A binder for this site on the AsnC-family transcriptional regulator from Loktanella faced a mixed chemical problem. The surface, formed from helices and loops, set acidic and basic side chains beside a leucine, small residues and backbone polar groups. Covering such a surface means displacing water, which is favorable over carbon but costly over a charge or an amide unless the binder supplies a new partner.

The target sequence was: MTTCVFVQIRCTPGTTYDVADAIALREIHSELYSTSGDFDLLMKAYVPTDRDVGHFINESVAGIKGIERTLTTLTFKAF

The starting antibody Fv was: VH: QVQLVESGGGVVQPGGSLRLSCAASGFTFSSHSMHWVRQVPGKGLEWVAIISRDGRVKYYADSVQGRFTISRDNSKKTLFLRMNSLRAEDTAVYYCAKNEGGFTALQYWGQGTLVTVSS VL: DIQMTQSPSTLSASVGDRVTITCRASQGIIDNLAWYQQKPGKAPKLLIYKADNLESGVPSRFSGSGSGTEFTLTITSLQPEDFATYYCQQYFGGWTFGQGTKVEIK

This is the structural model for those sequences.
Amino acid sequence: MTTCVFVQIRCTPGTTYDVADAIALREIHSELYSTSGDFDLLMKAYVPTDRDVGHFINESVAGIKGIERTLTTLTFKAF
Amino acid sequence: QVQLVESGGGVVQPGGSLRLSCAASGFTFSSHSMHWVRQVPGKGLEWVAIISRDGRVKYYADSVQGRFTISRDNSKKTLFLRMNSLRAEDTAVYYCAKNEGGFTALQYWGQGTLVTVSS
Amino acid sequence: DIQMTQSPSTLSASVGDRVTITCRASQGIIDNLAWYQQKPGKAPKLLIYKADNLESGVPSRFSGSGSGTEFTLTITSLQPEDFATYYCQQYFGGWTFGQGTKVEIK
Repeated sequence: MTTCVFVQIRCTPGTTYDVADAIALREIHSELYSTSGDFDLLMKAYVPTDRDVGHFINESVAGIKGIERTLTTLTFKAF
Repeated sequence: QVQLVESGGGVVQPGGSLRLSCAASGFTFSSHSMHWVRQVPGKGLEWVAIISRDGRVKYYADSVQGRFTISRDNSKKTLFLRMNSLRAEDTAVYYCAKNEGGFTALQYWGQGTLVTVSS
Repeated sequence: DIQMTQSPSTLSASVGDRVTITCRASQGIIDNLAWYQQKPGKAPKLLIYKADNLESGVPSRFSGSGSGTEFTLTITSLQPEDFATYYCQQYFGGWTFGQGTKVEIK
């Protein structure tokens, strides 16, 4: 059983595509986009319901160079 | 039942080329990153290469960079390793392995195919 | 490049013994550490991922522990089928294996 979340990722300038490649290799995301604004990537991911969401996301991206911060948005219901 | 079956190994002279194949079944091949790992007989394991699920992202060990090419055909559920400019130190059993999602551990392994580089 | 060092290189043990194998990383890898078992002529088999998570189908006598730079694989009651070579592998930055630990019959 999983919960859908959206994660915005801010990257060190010039590293966005390297970060995207690292995410792709780890199979973290179901969808991944480059975006405009304060963040550089938007990731859709599924987190096991028996796990802390923040901890799970931080562990999933641990060691990827170029990530400055993440902002995770929980979802409650899909329409 | 997940299965990975390597083929294409054999004896080749230094400077020669080979293409290894890995036939995958029992899982959604196109949803997973795939690896090649090698092992000199009687020695330890050495990671060789990874390819993302859509084939766009490829990464290689320094020892093979520029000589080996990883690729995949998702419609045929097959992983490949093209090895050029082979050297004696490339002699090894070559395994394909399935990535463990989110953590990049090597969840399932084939039984390997032997590549021998000798004159 | 993250180096992985296993100790001991070879370990002699009897059926029923508790066996402990240590793996050290050259820098912190959090918990991005896997353990594999390999028997002669066979492919490696994943035992533990994320330092302490038991892979499905692996007997409960196997356990992993540790974080950061030091990790341990423990077999609580060694069985005849457990005589094999064991490898750790980090996946925090790249994919690097330890040199292996051969567990032999005493």

All the structures and outcomes described here came from model predictions, and none was measured in an experiment. HC and LC mark the antibody's heavy and light chains, each numbered sequentially rather than by an antibody convention. Each mutant was made from, and compared with, the best design up to that point, called the parent.

In the starting model, HC I50 and HC V57 rested against target L25, while HC H32, HC S33 and HC N99 hydrogen-bonded to target E27. HC R53 reached target H29, and HC R56 formed a salt bridge with target D21. LC F92 lay over target A62 and G63, and LC D31 sat near the like charge of target E59.

Engineered into the parent, the HC V57->Y mutation greatly loosened predicted binding. The valine, in CDR-H2, had fitted against target D21 and L25, which lie a helical turn apart. With tyrosine, the antibody could not be placed reliably on the target, so there were no new contacts to inspect. A reasonable inference was that the ring needed more room than this position offered. Valine stayed.

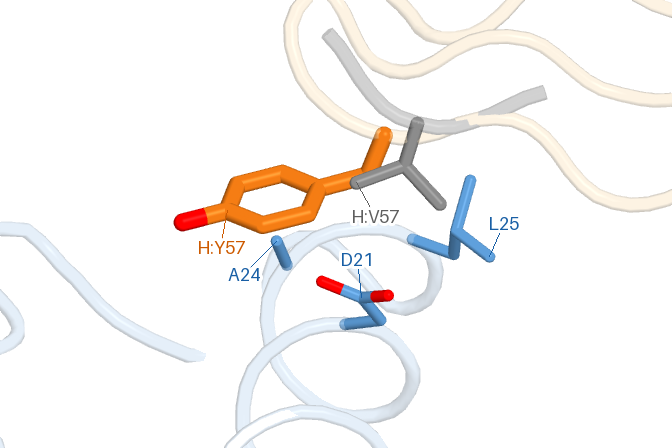
HC V57->Y is shown beside target D21, A24 and L25, with the old side chain in gray, the new one in orange and target residues in blue. The close-ups each come from a single predicted structure, whose polar contacts are dashed; the discussion ignores those that don't recur across predictions.

HC S31->L was flagged as making little difference to predicted affinity. This CDR-H1 serine only grazed target E27, and the leucine did the same. Extra hydrophobic surface generally pays only when it is buried, and this position seemed too peripheral for that. The parent was kept.

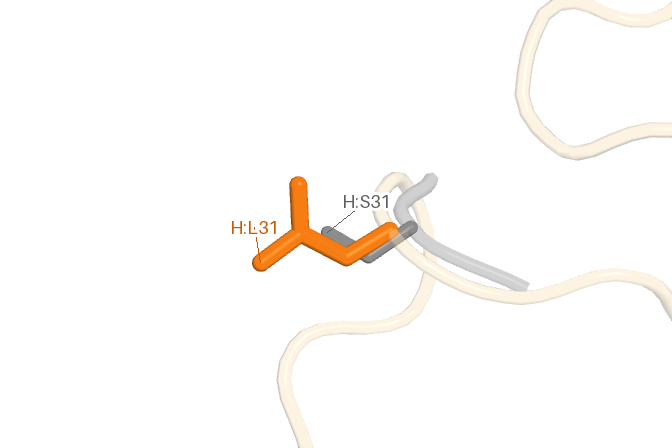
HC S31->L is shown with no target residue near enough to be drawn.

The HC F103->G mutant looked like an improvement in the model. Despite its size, the CDR-H3 phenylalanine had only brushed target R26. The glycine made similarly faint contact with target L25 and R26, and a hydrogen bond from the LC F92 backbone to target R26 disappeared. The contacts therefore did not explain the gain, although shedding the ring may have let the loop settle more comfortably. This mutant became the parent.

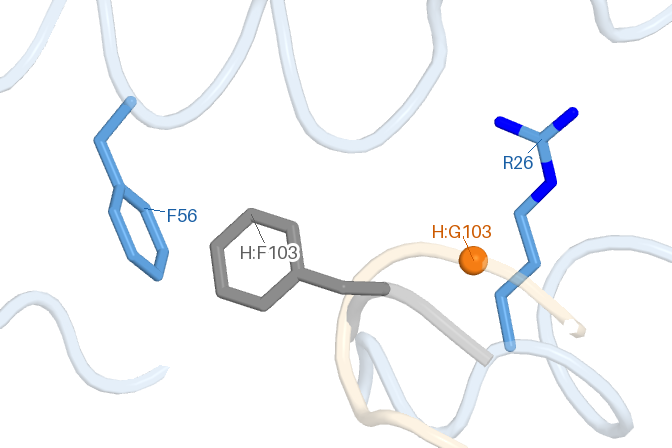
HC F103->G is shown with target R26 and F56.

The predicted binding outcome for HC G103->R, compared with the new parent, was a loss. The arginine found no lasting partner on the target. Elsewhere, LC K50 gained a salt bridge to target E59 and the LC F92 backbone regained its bond to target R26, so attractive new contacts were no guarantee of a better design. A long side chain may have restored whatever burden the phenylalanine had placed on the loop. Glycine was retained.

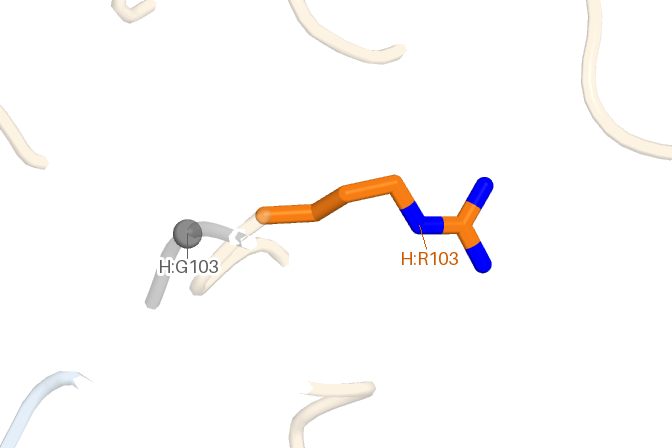
HC G103->R is shown with the old binder laid onto the new pose and no target residue near enough to be drawn.

LC F92->D was a probable improvement in modelled binding. In CDR-L3, the phenylalanine had leaned on target G63, whereas the aspartate only skirted target G63 and K65. A negative charge near that lysine may have been favorable even without a salt bridge, and aspartate tolerates a wet interface edge better than an aromatic ring does. The mutation was carried forward.

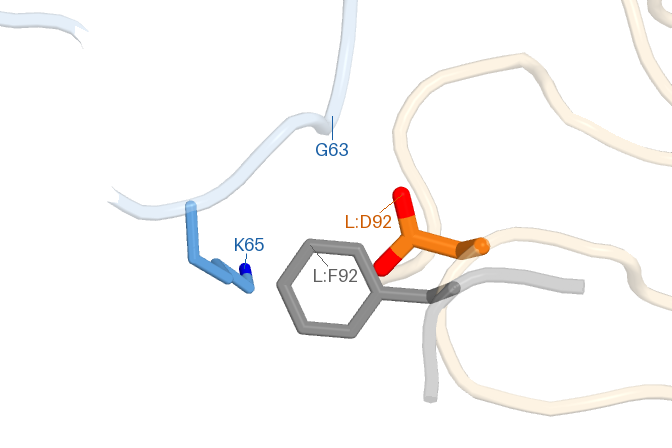
LC F92->D is shown with target G63 and K65.

For HC Y59->R, computed affinity improved over the parent. The CDR-H2 tyrosine had lain against target L25, and the arginine instead formed a salt bridge with target D21. HC S33 also settled against target E27, while HC T104 lost its contact with target L25. Pairing a long, positively charged side chain with the aspartate apparently outweighed the packing given up around the leucine. The arginine joined the parent.

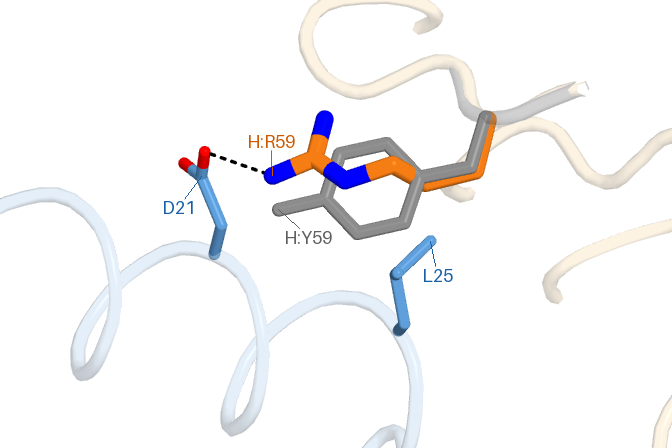
HC Y59->R is shown with target D21 and L25.

Introduced into that parent, LC I30->L left predicted binding about the same. Both side chains rested on target A62 from CDR-L1. Isoleucine and leucine have the same size but branch differently, and the small alanine surface seemed indifferent to the distinction. Isoleucine stayed.

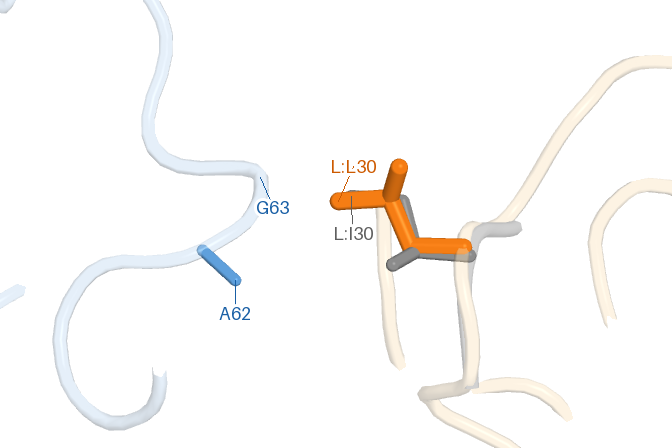
LC I30->L is shown with target A62 and G63.

HC G101->S/LC D31->W was flagged for a predicted affinity gain. In CDR-H3, the glycine had made only glancing contact with target R26 and E27, but the serine pressed against that glutamate and hydrogen-bonded to it. In CDR-L1, the aspartate had no stable contact in the parent, while the tryptophan spread over target E59 and A62. LC N32 also gained a hydrogen bond to the target A62 backbone, and HC T104 returned to target L25.

Both changes made chemical sense, since a hydroxyl can donate to a carboxylate and an indole can cover carbon without repelling a nearby acid. Neither was tried alone, so the credit could not be divided. Both were carried forward.

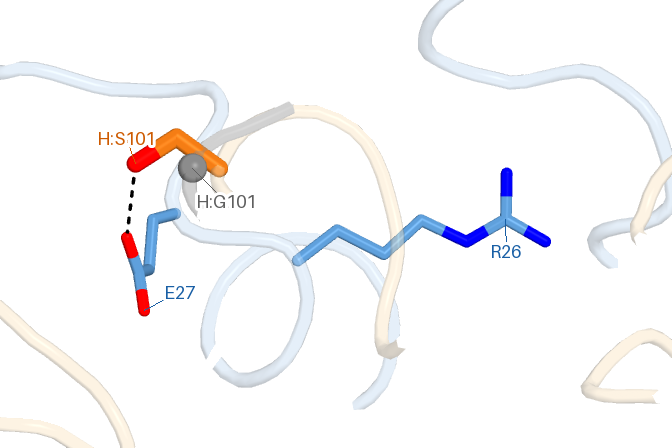
HC G101->S is shown with target R26 and E27.

The HC H32->Y/HC R53->K mutant looked like a step backward in the model. The tyrosine still lay against target E27 but lacked the histidine's hydrogen bond, while the lysine preserved the arginine's bond to the target H29 backbone. CDR-H3 suffered too: HC S101 lost its bond to target E27, HC G102 its backbone-to-backbone bond with target R26, and HC T104 its packing against target L25. The larger ring may have disturbed the arrangement around the glutamate, though the lysine could also have contributed. Neither mutation was kept.

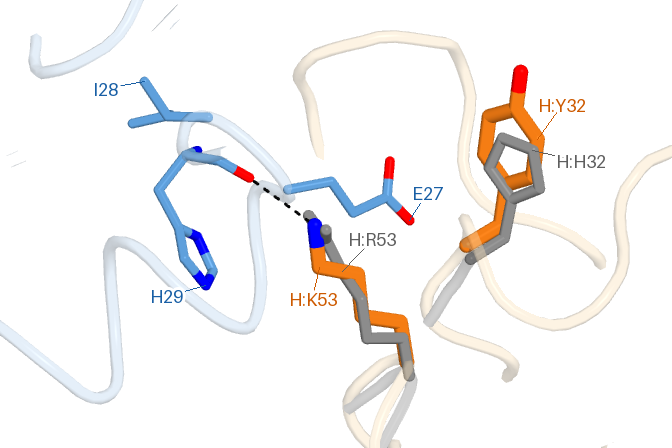
HC H32->Y/HC R53->K is shown with target E27, I28 and H29.

Against the parent, the computed binding outcome for HC G103->E was a loss. Like the glycine, the glutamate only brushed target L25 and R26, and it formed no salt bridge with that arginine. The contacts thus offered no explanation. Since aromatic, basic and acidic residues had all fared worse than glycine here, small size or backbone freedom seemed the likeliest requirement. Glycine stayed.

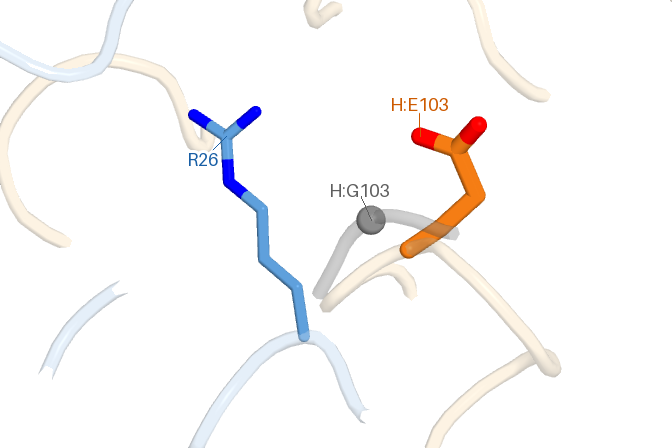
HC G103->E is shown with target R26.

HC I51->W/HC N99->Y was predicted to be a severe impairment. The CDR-H2 isoleucine had hardly reached target L25, but the CDR-H3 asparagine had hydrogen-bonded to both the target L25 backbone and target E27. The mutant gave no trustworthy bound structure. Replacing a compact amide with a ring could have broken that polar arrangement, and the tryptophan could have distorted the antibody's own packing. The pair was discarded without either being isolated as the cause.

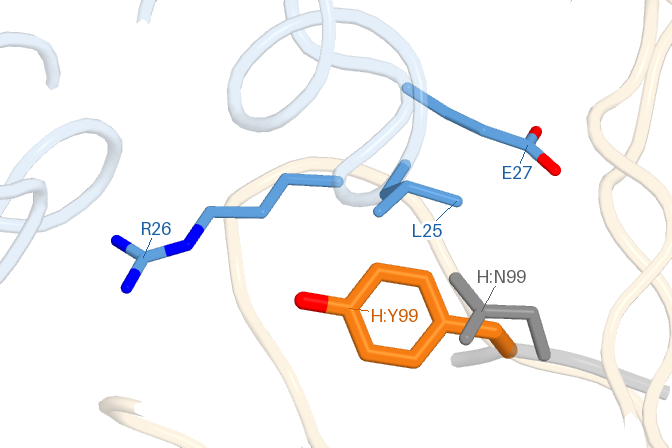
HC N99->Y is shown with target L25, R26 and E27.

For HC H32->F/HC R53->H, computed affinity declined steeply from the parent. Phenylalanine kept contact with target E27 but had no side-chain donor to offer it. The new histidine, shorter than the arginine, lost the bond to the target H29 backbone and merely grazed target A24 and H29. HC S33 traded packing against target E27 for a hydrogen bond, which did not rescue the mutant. The contrast with the earlier tyrosine and lysine pair suggested that reaching the target H29 backbone mattered, although both positions differed. The parent stood.

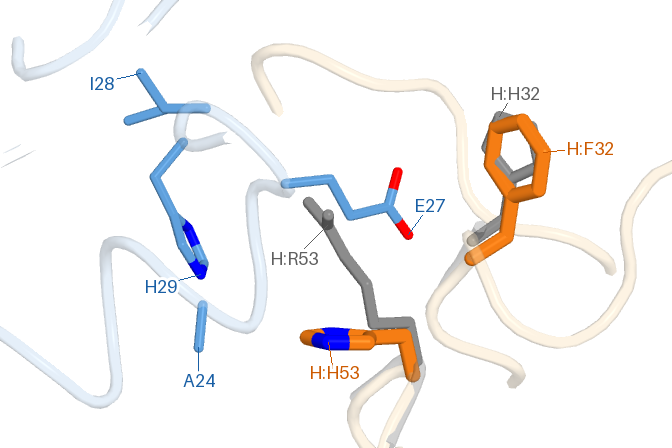
HC H32->F/HC R53->H is shown with target A24, E27, I28 and H29.

Built into the parent, HC S31->R/HC V57->L greatly weakened predicted binding. The arginine remained at the fringe of target E27, and the leucine met target D21 and L25 as the valine had, so the contacts did not account for the drop. The earlier tyrosine result hinted that HC position 57 tolerated little extra bulk, but a cost from the arginine could not be excluded. Neither mutation was retained.

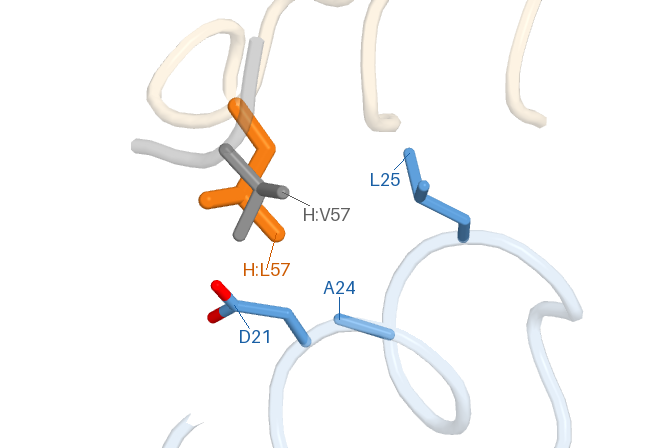
HC V57->L is shown with target D21, A24 and L25.

HC S33->R was flagged for a large predicted affinity loss. The arginine kept the CDR-H1 serine's hydrogen bonds to the target L25 backbone and target E27, and it added packing against that leucine. Its neighbors fared badly, however: HC H32 lost its hold on target E27, and HC N99 lost its bond to the target L25 backbone. The long side chain probably crowded them out of position. Serine stayed.

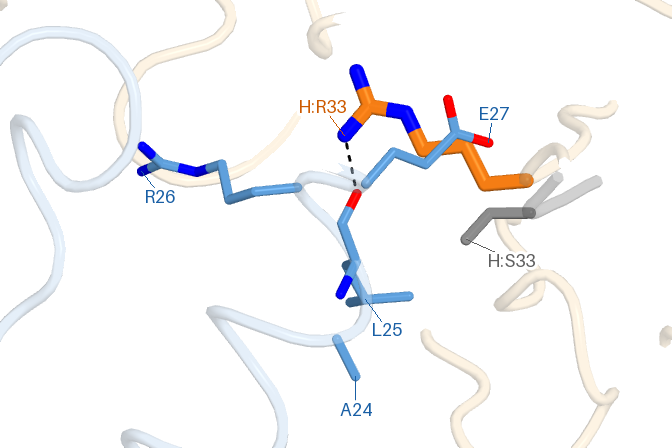
HC S33->R is shown with target A24, L25, R26 and E27.

The HC I51->Y/HC S101->R mutant looked like a long step backward in the model. The tyrosine had no stable target contact, and the arginine only skimmed target E27, where the serine had been hydrogen-bonded. HC S33 gained a bond to target E27 but lost that to the target L25 backbone, while HC N99 and HC T104 lost packing against target E27 and L25, respectively. An opposite charge evidently did not ensure a salt bridge, and either bulky residue might have caused the disruption. Both were dropped.

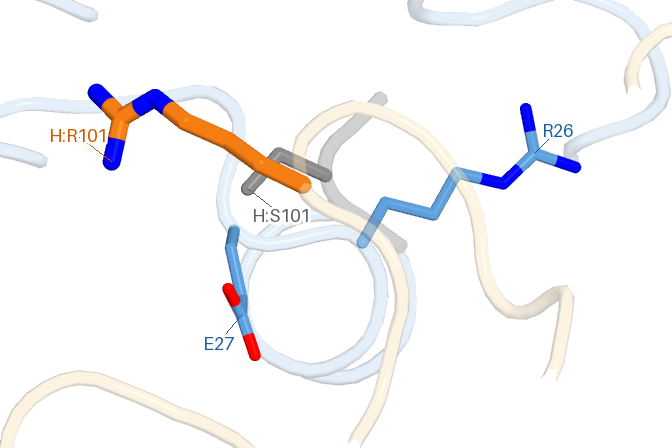
HC S101->R is shown with target R26 and E27.

The predicted binding outcome for HC S33->N, relative to the parent, was a loss. The asparagine kept the serine's contacts, added a bond to the target A24 backbone and pressed against target L25. Yet HC N99 lost its bond to the target L25 backbone, as it had with arginine here, and HC T104 slipped off that leucine. Even a modest enlargement seemed to gain contacts at the neighbors' expense, and serine was retained.

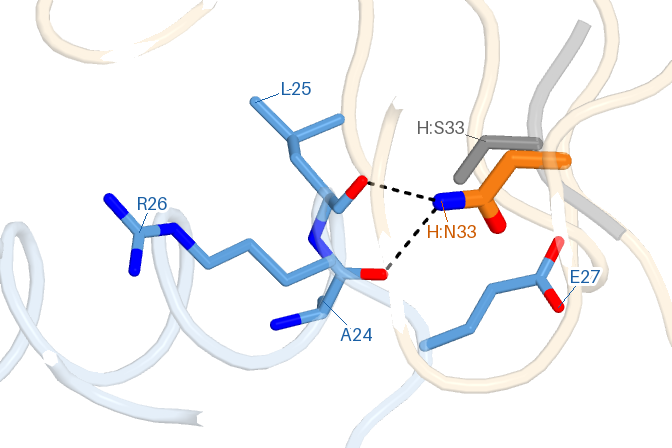
HC S33->N is shown with target A24, L25, R26 and E27.

The best design overall carried HC Y59->R/HC G101->S/HC F103->G/LC D31->W/LC F92->D. It was predicted to bind far better than the starting Fv, and its interface was modelled with confidence.

Its sequence was: VH: QVQLVESGGGVVQPGGSLRLSCAASGFTFSSHSMHWVRQVPGKGLEWVAIISRDGRVKRYADSVQGRFTISRDNSKKTLFLRMNSLRAEDTAVYYCAKNESGGTALQYWGQGTLVTVSS VL: DIQMTQSPSTLSASVGDRVTITCRASQGIIWNLAWYQQKPGKAPKLLIYKADNLESGVPSRFSGSGSGTEFTLTITSLQPEDFATYYCQQYDGGWTFGQGTKVEIK

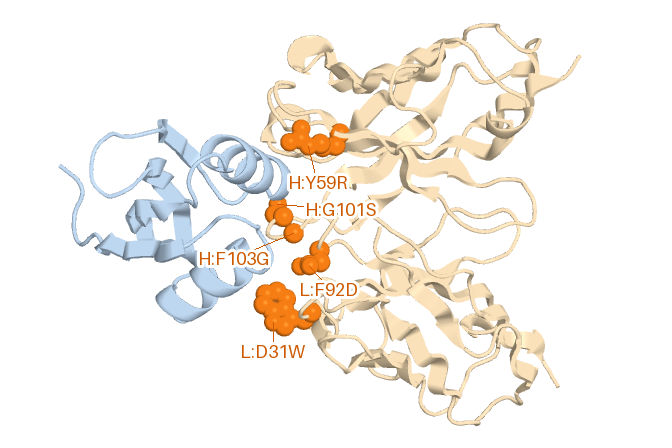
The whole final complex is shown with the target in pale blue, the binder in pale orange and the side chains that differ from the start as orange spheres.

The predictions favored a binder that surrounded target E27 with compact hydrogen-bonding residues, namely HC H32, HC S33, HC N99 and HC S101. They also favored partners for the target's backbone, with HC S33 and HC N99 at target L25, HC G102 at target R26, and the long HC R53 at target H29. Target L25 was best served by the modest side chains of HC I50, HC V57 and HC T104, and target D21 by a positive charge at HC position 59.

On the light chain, the preferred design placed an aliphatic residue at position 30 against target A62, a tryptophan at 31 over target E59 and A62, an asparagine at 32 on the target A62 backbone, and an aspartate at 92 near target K65. The predictions argued against a side chain at HC position 103 and extra bulk at HC positions 33 and 57. With less certainty, because the mutations came in pairs, they also argued against replacing the donors at HC positions 32, 53, 99 and 101 or putting a large ring at HC position 51.